# Minibinder design against a Paenibacillus VOC domain-containing protein

Target, a VOC domain-containing protein from Paenibacillus: MAQKLTGQFGIMLRVRDLEQASSWYCLHLGFTLGPHDFHDFAELHINGRNVLHLLKSDGSTPMTEPNFGLYVNDAESLHKSLKESGVKVTDMIRRSDHAEFFVTDPDGNTLGLTQWF

Starting binder: QSLREVVAAMARERLAKVPGVSEEDRRLILRYLESPSSTAFVEASAVVNKYSQELPEGRRLLQEYLRARQ

Computed backbone of the complex, before any changes:
Amino acid sequence: MAQKLTGQFGIMLRVRDLEQASSWYCLHLGFTLGPHDFHDFAELHINGRNVLHLLKSDGSTPMTEPNFGLYVNDAESLHKSLKESGVKVTDMIRRSDHAEFFVTDPDGNTLGLTQWF
Amino acid sequence: QSLREVVAAMARERLAKVPGVSEEDRRLILRYLESPSSTAFVEASAVVNKYSQELPEGRRLLQEYLRARQ
Repeated sequence: MAQKLTGQFGIMLRVRDLEQASSWYCLHLGFTLGPHDFHDFAELHINGRNVLHLLKSDGSTPMTEPNFGLYVNDAESLHKSLKESGVKVTDMIRRSDHAEFFVTDPDGNTLGLTQWF
Repeated sequence: QSLREVVAAMARERLAKVPGVSEEDRRLILRYLESPSSTAFVEASAVVNKYSQELPEGRRLLQEYLRARQ
């Protein structure tokens, strides 16, 4: 029996300007730039693994309510840094076992950022 | 002396005073300041994120550049 899925993934986001978006994610959220062609796509990596796969939009509106989140080591510190940088963030939601907030990129894509205790 | 060259010279002087930052990492920041490009920006971003407590001015500079392009 052939197994067709490898278990590797890349979350696809549509952006209007791949250079601008890659720079934004790398600076504000700590991604590194992987394989790319700024006329077509860019892979954004964490610890050498593909996490985001940015696709050039043909003018369509990117997803404004994506159903995914990324884990962070220190949500309070990241939230403060992003807010001071003028990045659009929601208020922190704090629960007994996690803290989370949402960040919006320049194209309107929204990501959850969660620290598990 | 161009504005870019002045900014790079000031950054070189300040970077030389920051302990714990490797020579290669200093060179990546200076490369961006001297010859900006998206690839150089991403490399500089990795450095300022790695040394976020040691290089807060470098991070702020990159944030201002990014904001101006939006």

All structures and binding outcomes here are computed predictions, and none has been measured.

## The binder's C-terminal half and helix 2

Where L66E is made in the starting binder, the first incumbent, predicted affinity slips. The swap puts a negative charge in place of a hydrophobic side chain in helix 4. Neither binder docks reliably, so no contact accounts for the drop.

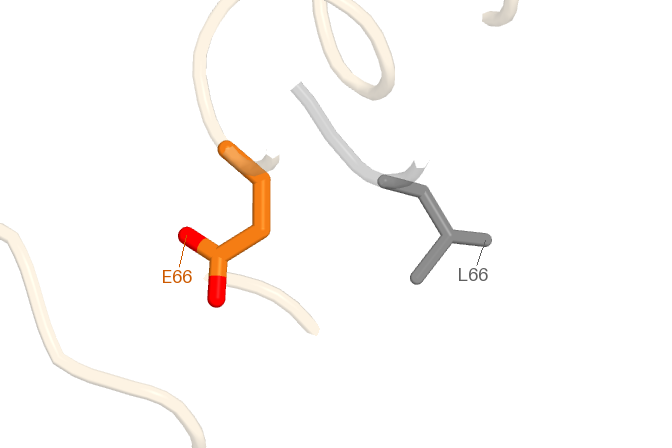
L66E, with the old binder overlaid on the new pose and no target residue near enough to draw; close-ups show old side chains in gray, new ones in orange and target residues in blue. Here and below, any dashes link polar atoms that lie close in one sampled model; the discussion ignores those that don't recur across predictions.

For the S38Y, F41L and N49K variant, binding probably deteriorates. Helix 3 gains an aromatic ring at 38, loses one at 41 and takes on a positive charge at 49, but the binder's placement remains uncertain.

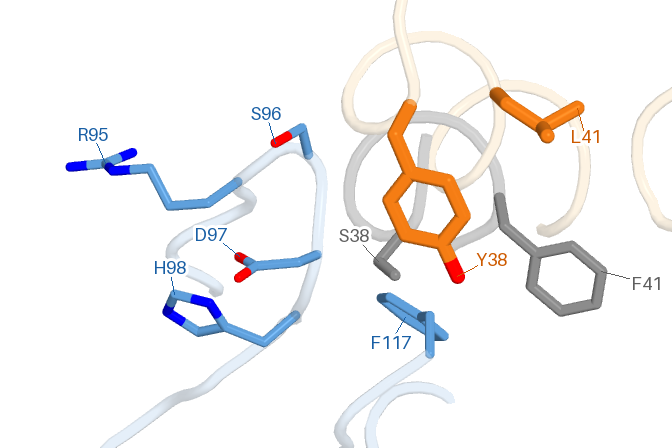
S38Y and F41L, overlaid on the new pose, with target Arg95, Ser96, Asp97, His98 and Phe117.

The model suggests that S45M, R59L and Q70I together loosen binding. All three replace polar side chains with hydrophobic ones, in helix 3, helix 4 and the tail respectively. The added greasy surface yields no dependable binding mode.

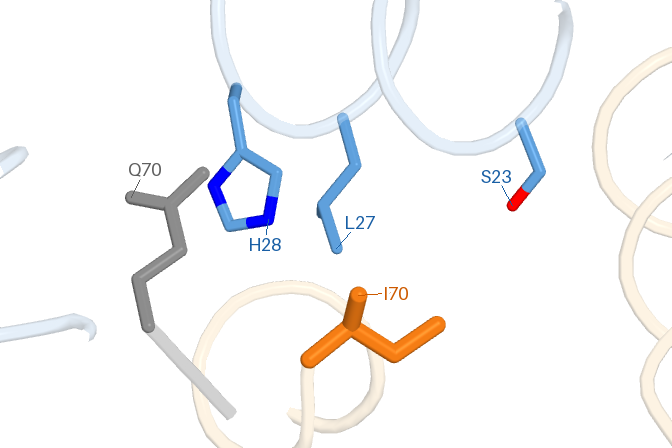
Q70I, overlaid on the new pose, with target Ser23, Leu27 and His28.

With R27D, T39D and E64S, expected binding goes down. These swaps, in helices 2, 3 and 4, make the binder more negative overall. With no trustworthy pose, the loss cannot be traced to a particular charge.

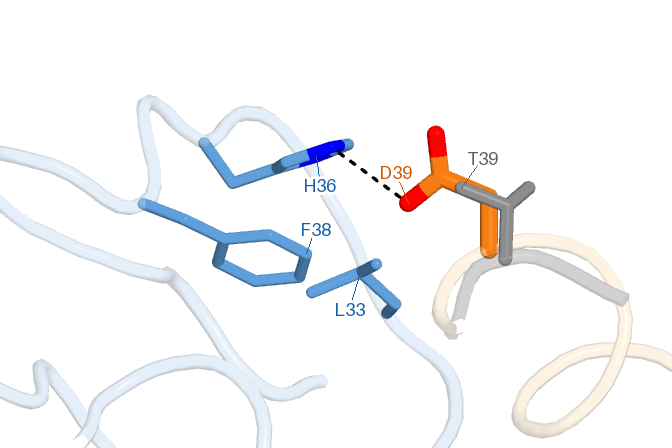
T39D with target Leu33, His36 and Phe38.

Where V48A, Q63R and R69Q are combined, modeled affinity falls. Helix 3 loses some hydrophobic bulk, and a positive charge moves from near the end of helix 4 toward its middle. Docking is still unresolved.

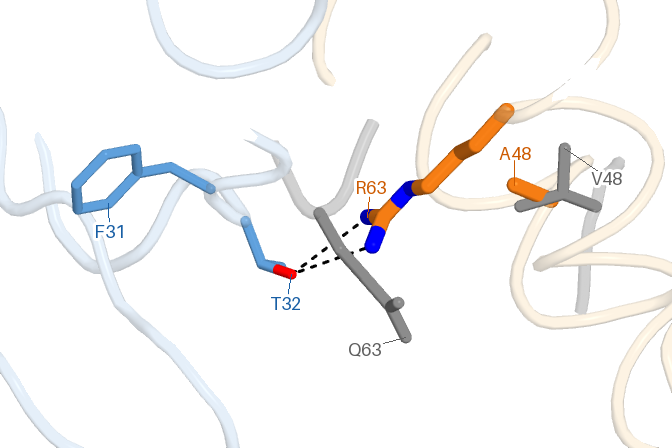
Q63R and V48A, overlaid on the new pose, with target Phe31 and Thr32.

## Helix 4 and the middle of helix 3

For the Q63M variant, binding probably weakens. Methionine is close to glutamine in length but lacks its hydrogen-bonding amide. Neither has a well-defined partner on the target.

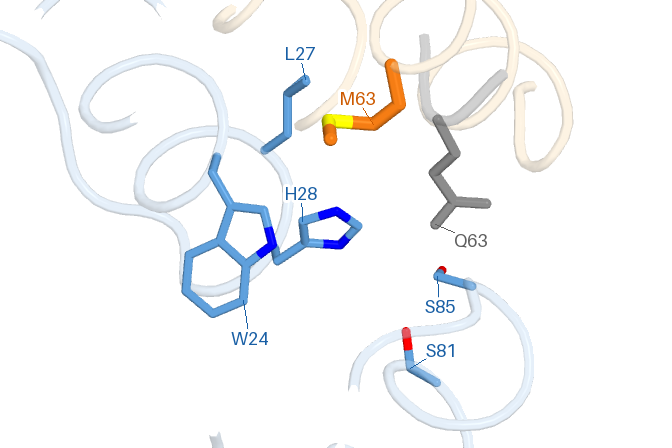
Q63M with target Trp24, Leu27, His28, Ser81 and Ser85.

The model suggests that N49E, L66M and R67N make for looser binding than the incumbent's. Helix 3 gains an acid, while helix 4 gets a more flexible hydrophobic residue and loses a positive charge. The pose is too uncertain to say which matters.

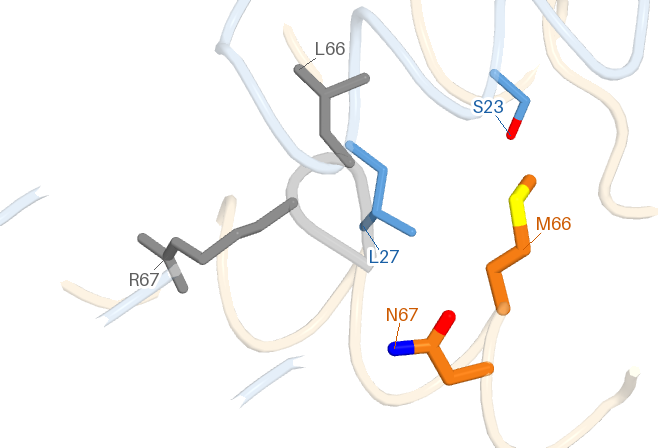
L66M and R67N, overlaid on the new pose, with target Ser23 and Leu27.

With F41Y, L62Y and L66M, predicted binding declines. Tyrosines in helices 3 and 4 offer rings that can both pack and hydrogen-bond, yet no credible interface forms.

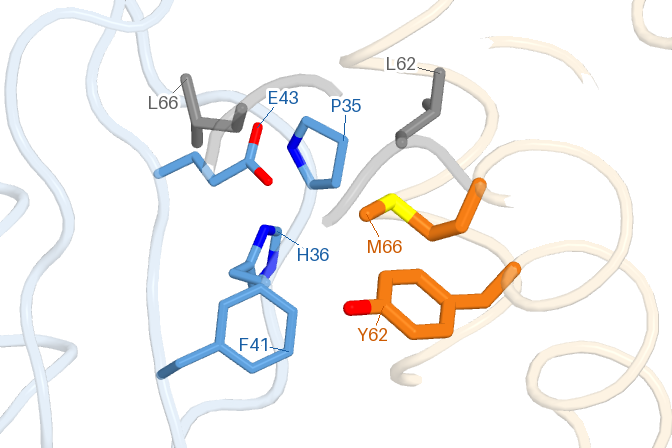
L66M and L62Y, overlaid on the new pose, with target Pro35, His36, Phe41 and Glu43.

Where F41S, S45F and L66F are made, computed affinity drops. The swaps move an aromatic ring one turn along helix 3 and add another to helix 4. The binder again finds no settled position.

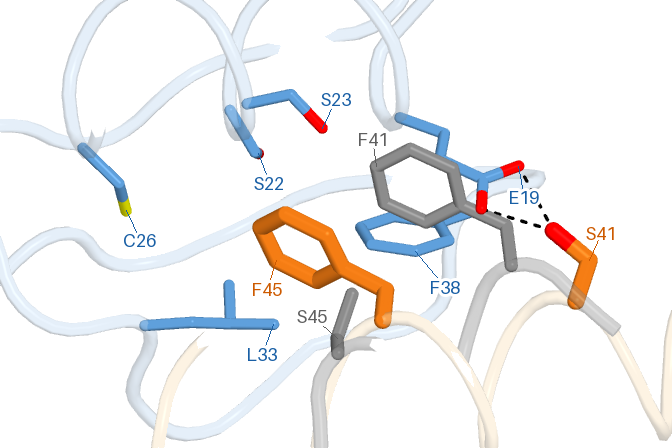
S45F and F41S, overlaid on the new pose, with target Glu19, Ser22, Ser23, Cys26, Leu33 and Phe38.

## Helix 3 and its neighboring segments

For the F41L variant, binding probably deteriorates. Tested alone, a branched aliphatic side chain fares worse here than the aromatic ring, although neither pose is reliable enough to show why. The starting sequence is still the incumbent.

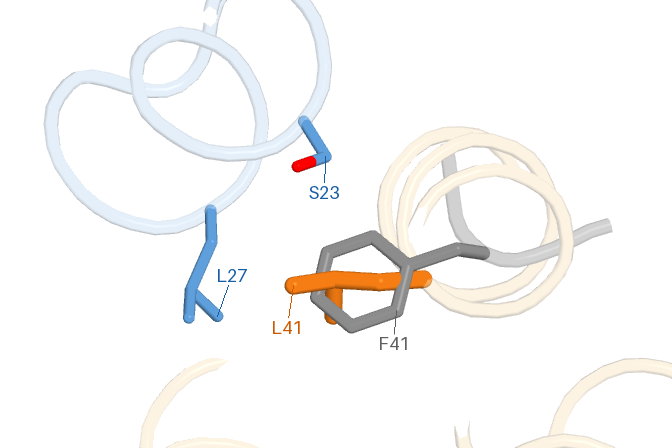
F41L with target Ser23 and Leu27.

The modeled complex suggests that L28A, K50R and Q63R tighten binding greatly, and this variant becomes the incumbent. The binder now docks in a well-defined way. Its Arg63, in helix 4, packs against target Glu84 and Ser85. Its Arg50, in helix 3, only grazes target Thr32, and its Ala28, in helix 2, makes no lasting contact.

A long, positive side chain plausibly suits the surface around the acidic Glu84. However, Q63R also appeared in the unsuccessful variant with V48A and R69Q, so the gain can be credited only to these three swaps as a set.

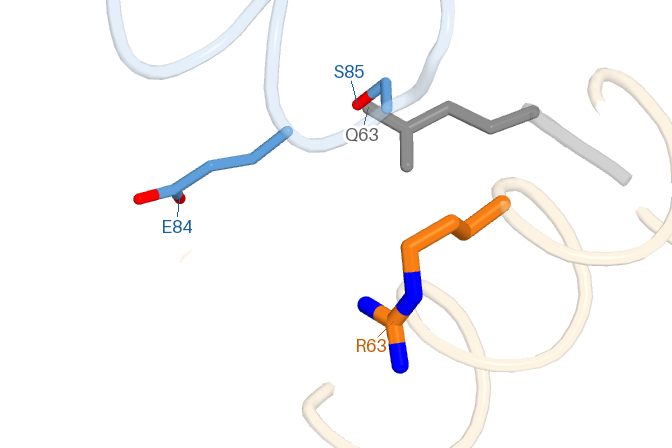
Q63R with target Glu84 and Ser85.

With T39I, S45A and Y65L, expected binding goes down sharply. In the incumbent, binder Thr39 hydrogen-bonds to target His36 and packs against it. Binder Ser45 hydrogen-bonds to target Ser23 and rests against both Ser23 and Leu27, while binder Tyr65 just brushes target Gln20.

Isoleucine and alanine lack the hydroxyls that make those helix 3 bonds, and the variant has no reliable pose. Losing the bonds is a likely cause, though the swaps are not tested separately.

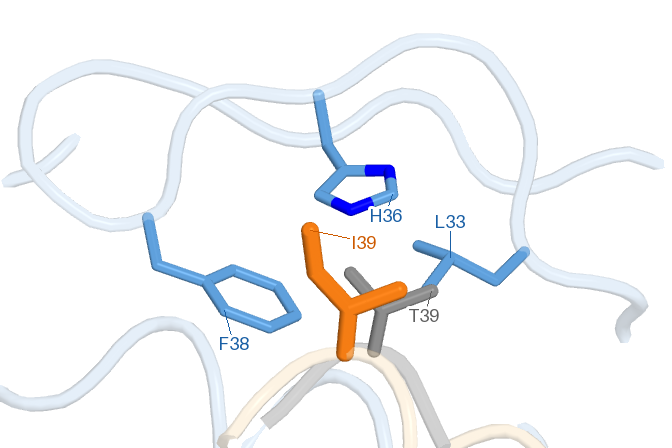
T39I with target Leu33, His36 and Phe38.

Where L55A is made, predicted affinity plunges and the defined pose is lost. Binder Leu55 sits in the loop between helices 3 and 4 and has no steady contact with the target. Shortening it may affect how those helices sit together in this sequence, but the contacts offer no explanation.

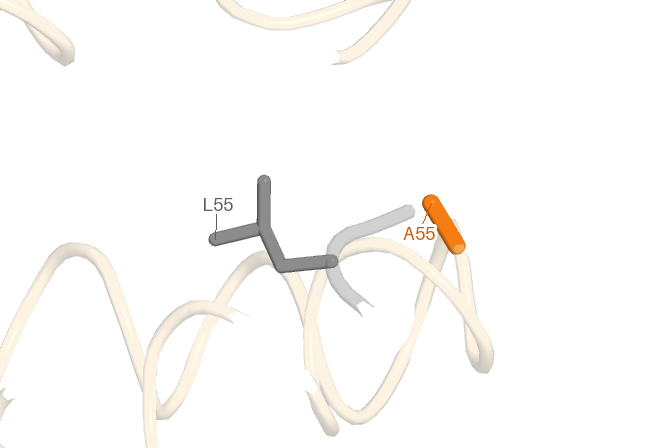
L55A, with the variant overlaid on the earlier pose and no target residue near enough to draw.

For the L3I, F41H and N49Q variant, binding probably deteriorates severely. In the incumbent, binder Leu3 in helix 1 lightly touches target Gln20, Ser23 and Leu27. Binder Phe41 lies against target Glu19 and Ser23. Binder Asn49 packs against target Leu27 and hydrogen-bonds to its backbone.

After the swaps, docking is uncertain. Histidine is smaller and more polar than phenylalanine, glutamine's extra methylene could misplace the amide, and isoleucine branches closer to the backbone than leucine. Any of these might spoil the fit along the target helix.

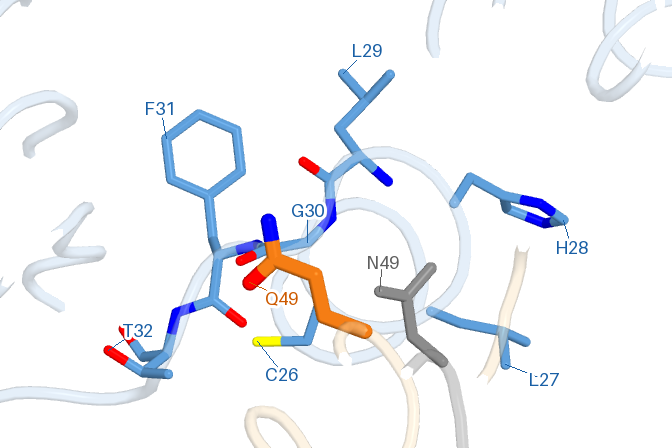
N49Q, overlaid on the earlier pose, with target residues Cys26 through Thr32.

## Helix 1 and the turn from helix 3 into helix 4

The modeled complex suggests that R14M, E54Q and L61R tighten binding, and the variant takes over as incumbent. The positions lie in helices 1, 3 and 4, and none touches the target consistently before or after. The swaps remove two charges and put a new one in place of a leucine. The benefit may come through the binder's own packing or charge distribution, since direct contacts do not explain it.

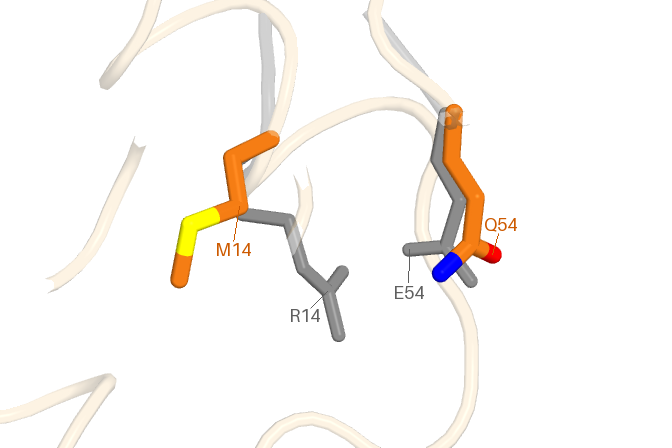
R14M and E54Q, with no target residue near enough to draw.

With L55A made on this incumbent, predicted binding goes up, and the swap is kept. Position 55 still stays clear of the target, but contacts shift elsewhere. Binder Leu3 now packs against target Trp24, binder Val48 against Leu27, and binder Leu66 against His28. In exchange, binder Met10 leaves target Leu27, binder Leu62 leaves His28, and binder Arg63 leaves Ser85.

The same swap was strongly unfavorable before R14M, E54Q and L61R were present. Its effect therefore appears to depend on the surrounding sequence, perhaps because the loop influences how the helices meet the target.

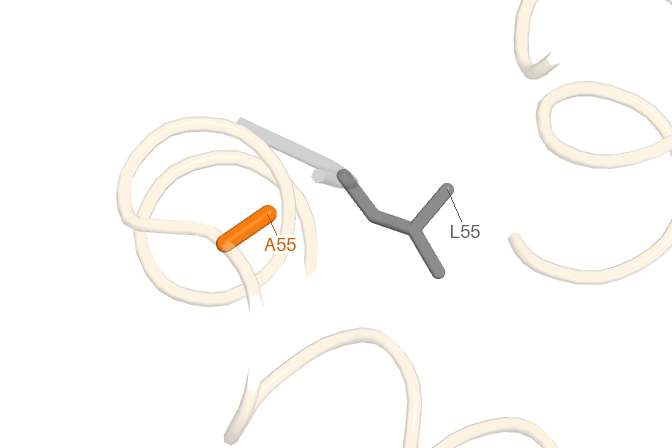
L55A, with the old binder overlaid on the new pose and no target residue near enough to draw.

## The assembled interface

The best design overall carries R14M, L28A, K50R, E54Q, L55A, L61R and Q63R. It has a confidently modeled interface and is predicted to bind far better than the start.

Final binder: QSLREVVAAMAREMLAKVPGVSEEDRRAILRYLESPSSTAFVEASAVVNRYSQQAPEGRRRLREYLRARQ

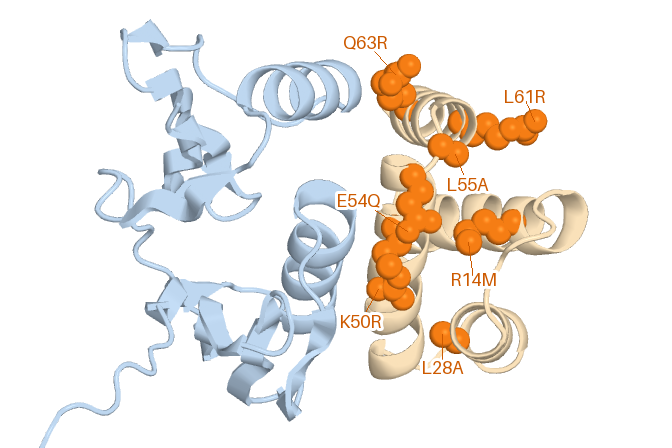
The final complex, with the target in pale blue, the binder in pale orange and side chains that differ from the start as orange spheres.

The predictions favor hydrophobic side chains around target Leu27, which is contacted by binder Val7, Val48 and Leu62. Leucines at binder positions 3 and 66 extend this patch to target Trp24, His28 and Ser85. Along helix 3, binder Phe41 covers target Glu19 and Ser23, Val42 fits among Glu19, Ser22, Ser23, Leu33 and Phe38, and the small Ala46 meets Thr32.

The favored design also has short polar side chains along helix 3. Binder Ser38 hydrogen-bonds to target Glu19, Thr39 to His36, Ser45 to Ser23, and Asn49 to the backbone of Leu27. Arginines serve the acidic residues on either side: binder Arg4 forms a salt bridge with target Glu19, Arg63 forms one with Glu84, and Arg67 hydrogen-bonds to the Glu84 backbone.

The predictions argue against replacing Phe41, stripping the hydroxyls from positions 39 and 45, or lengthening Asn49, although most of that evidence comes from combined swaps. Simply adding hydrophobic or aromatic bulk is not favored either. Positions away from the target, such as 55, are best judged afresh in each new sequence.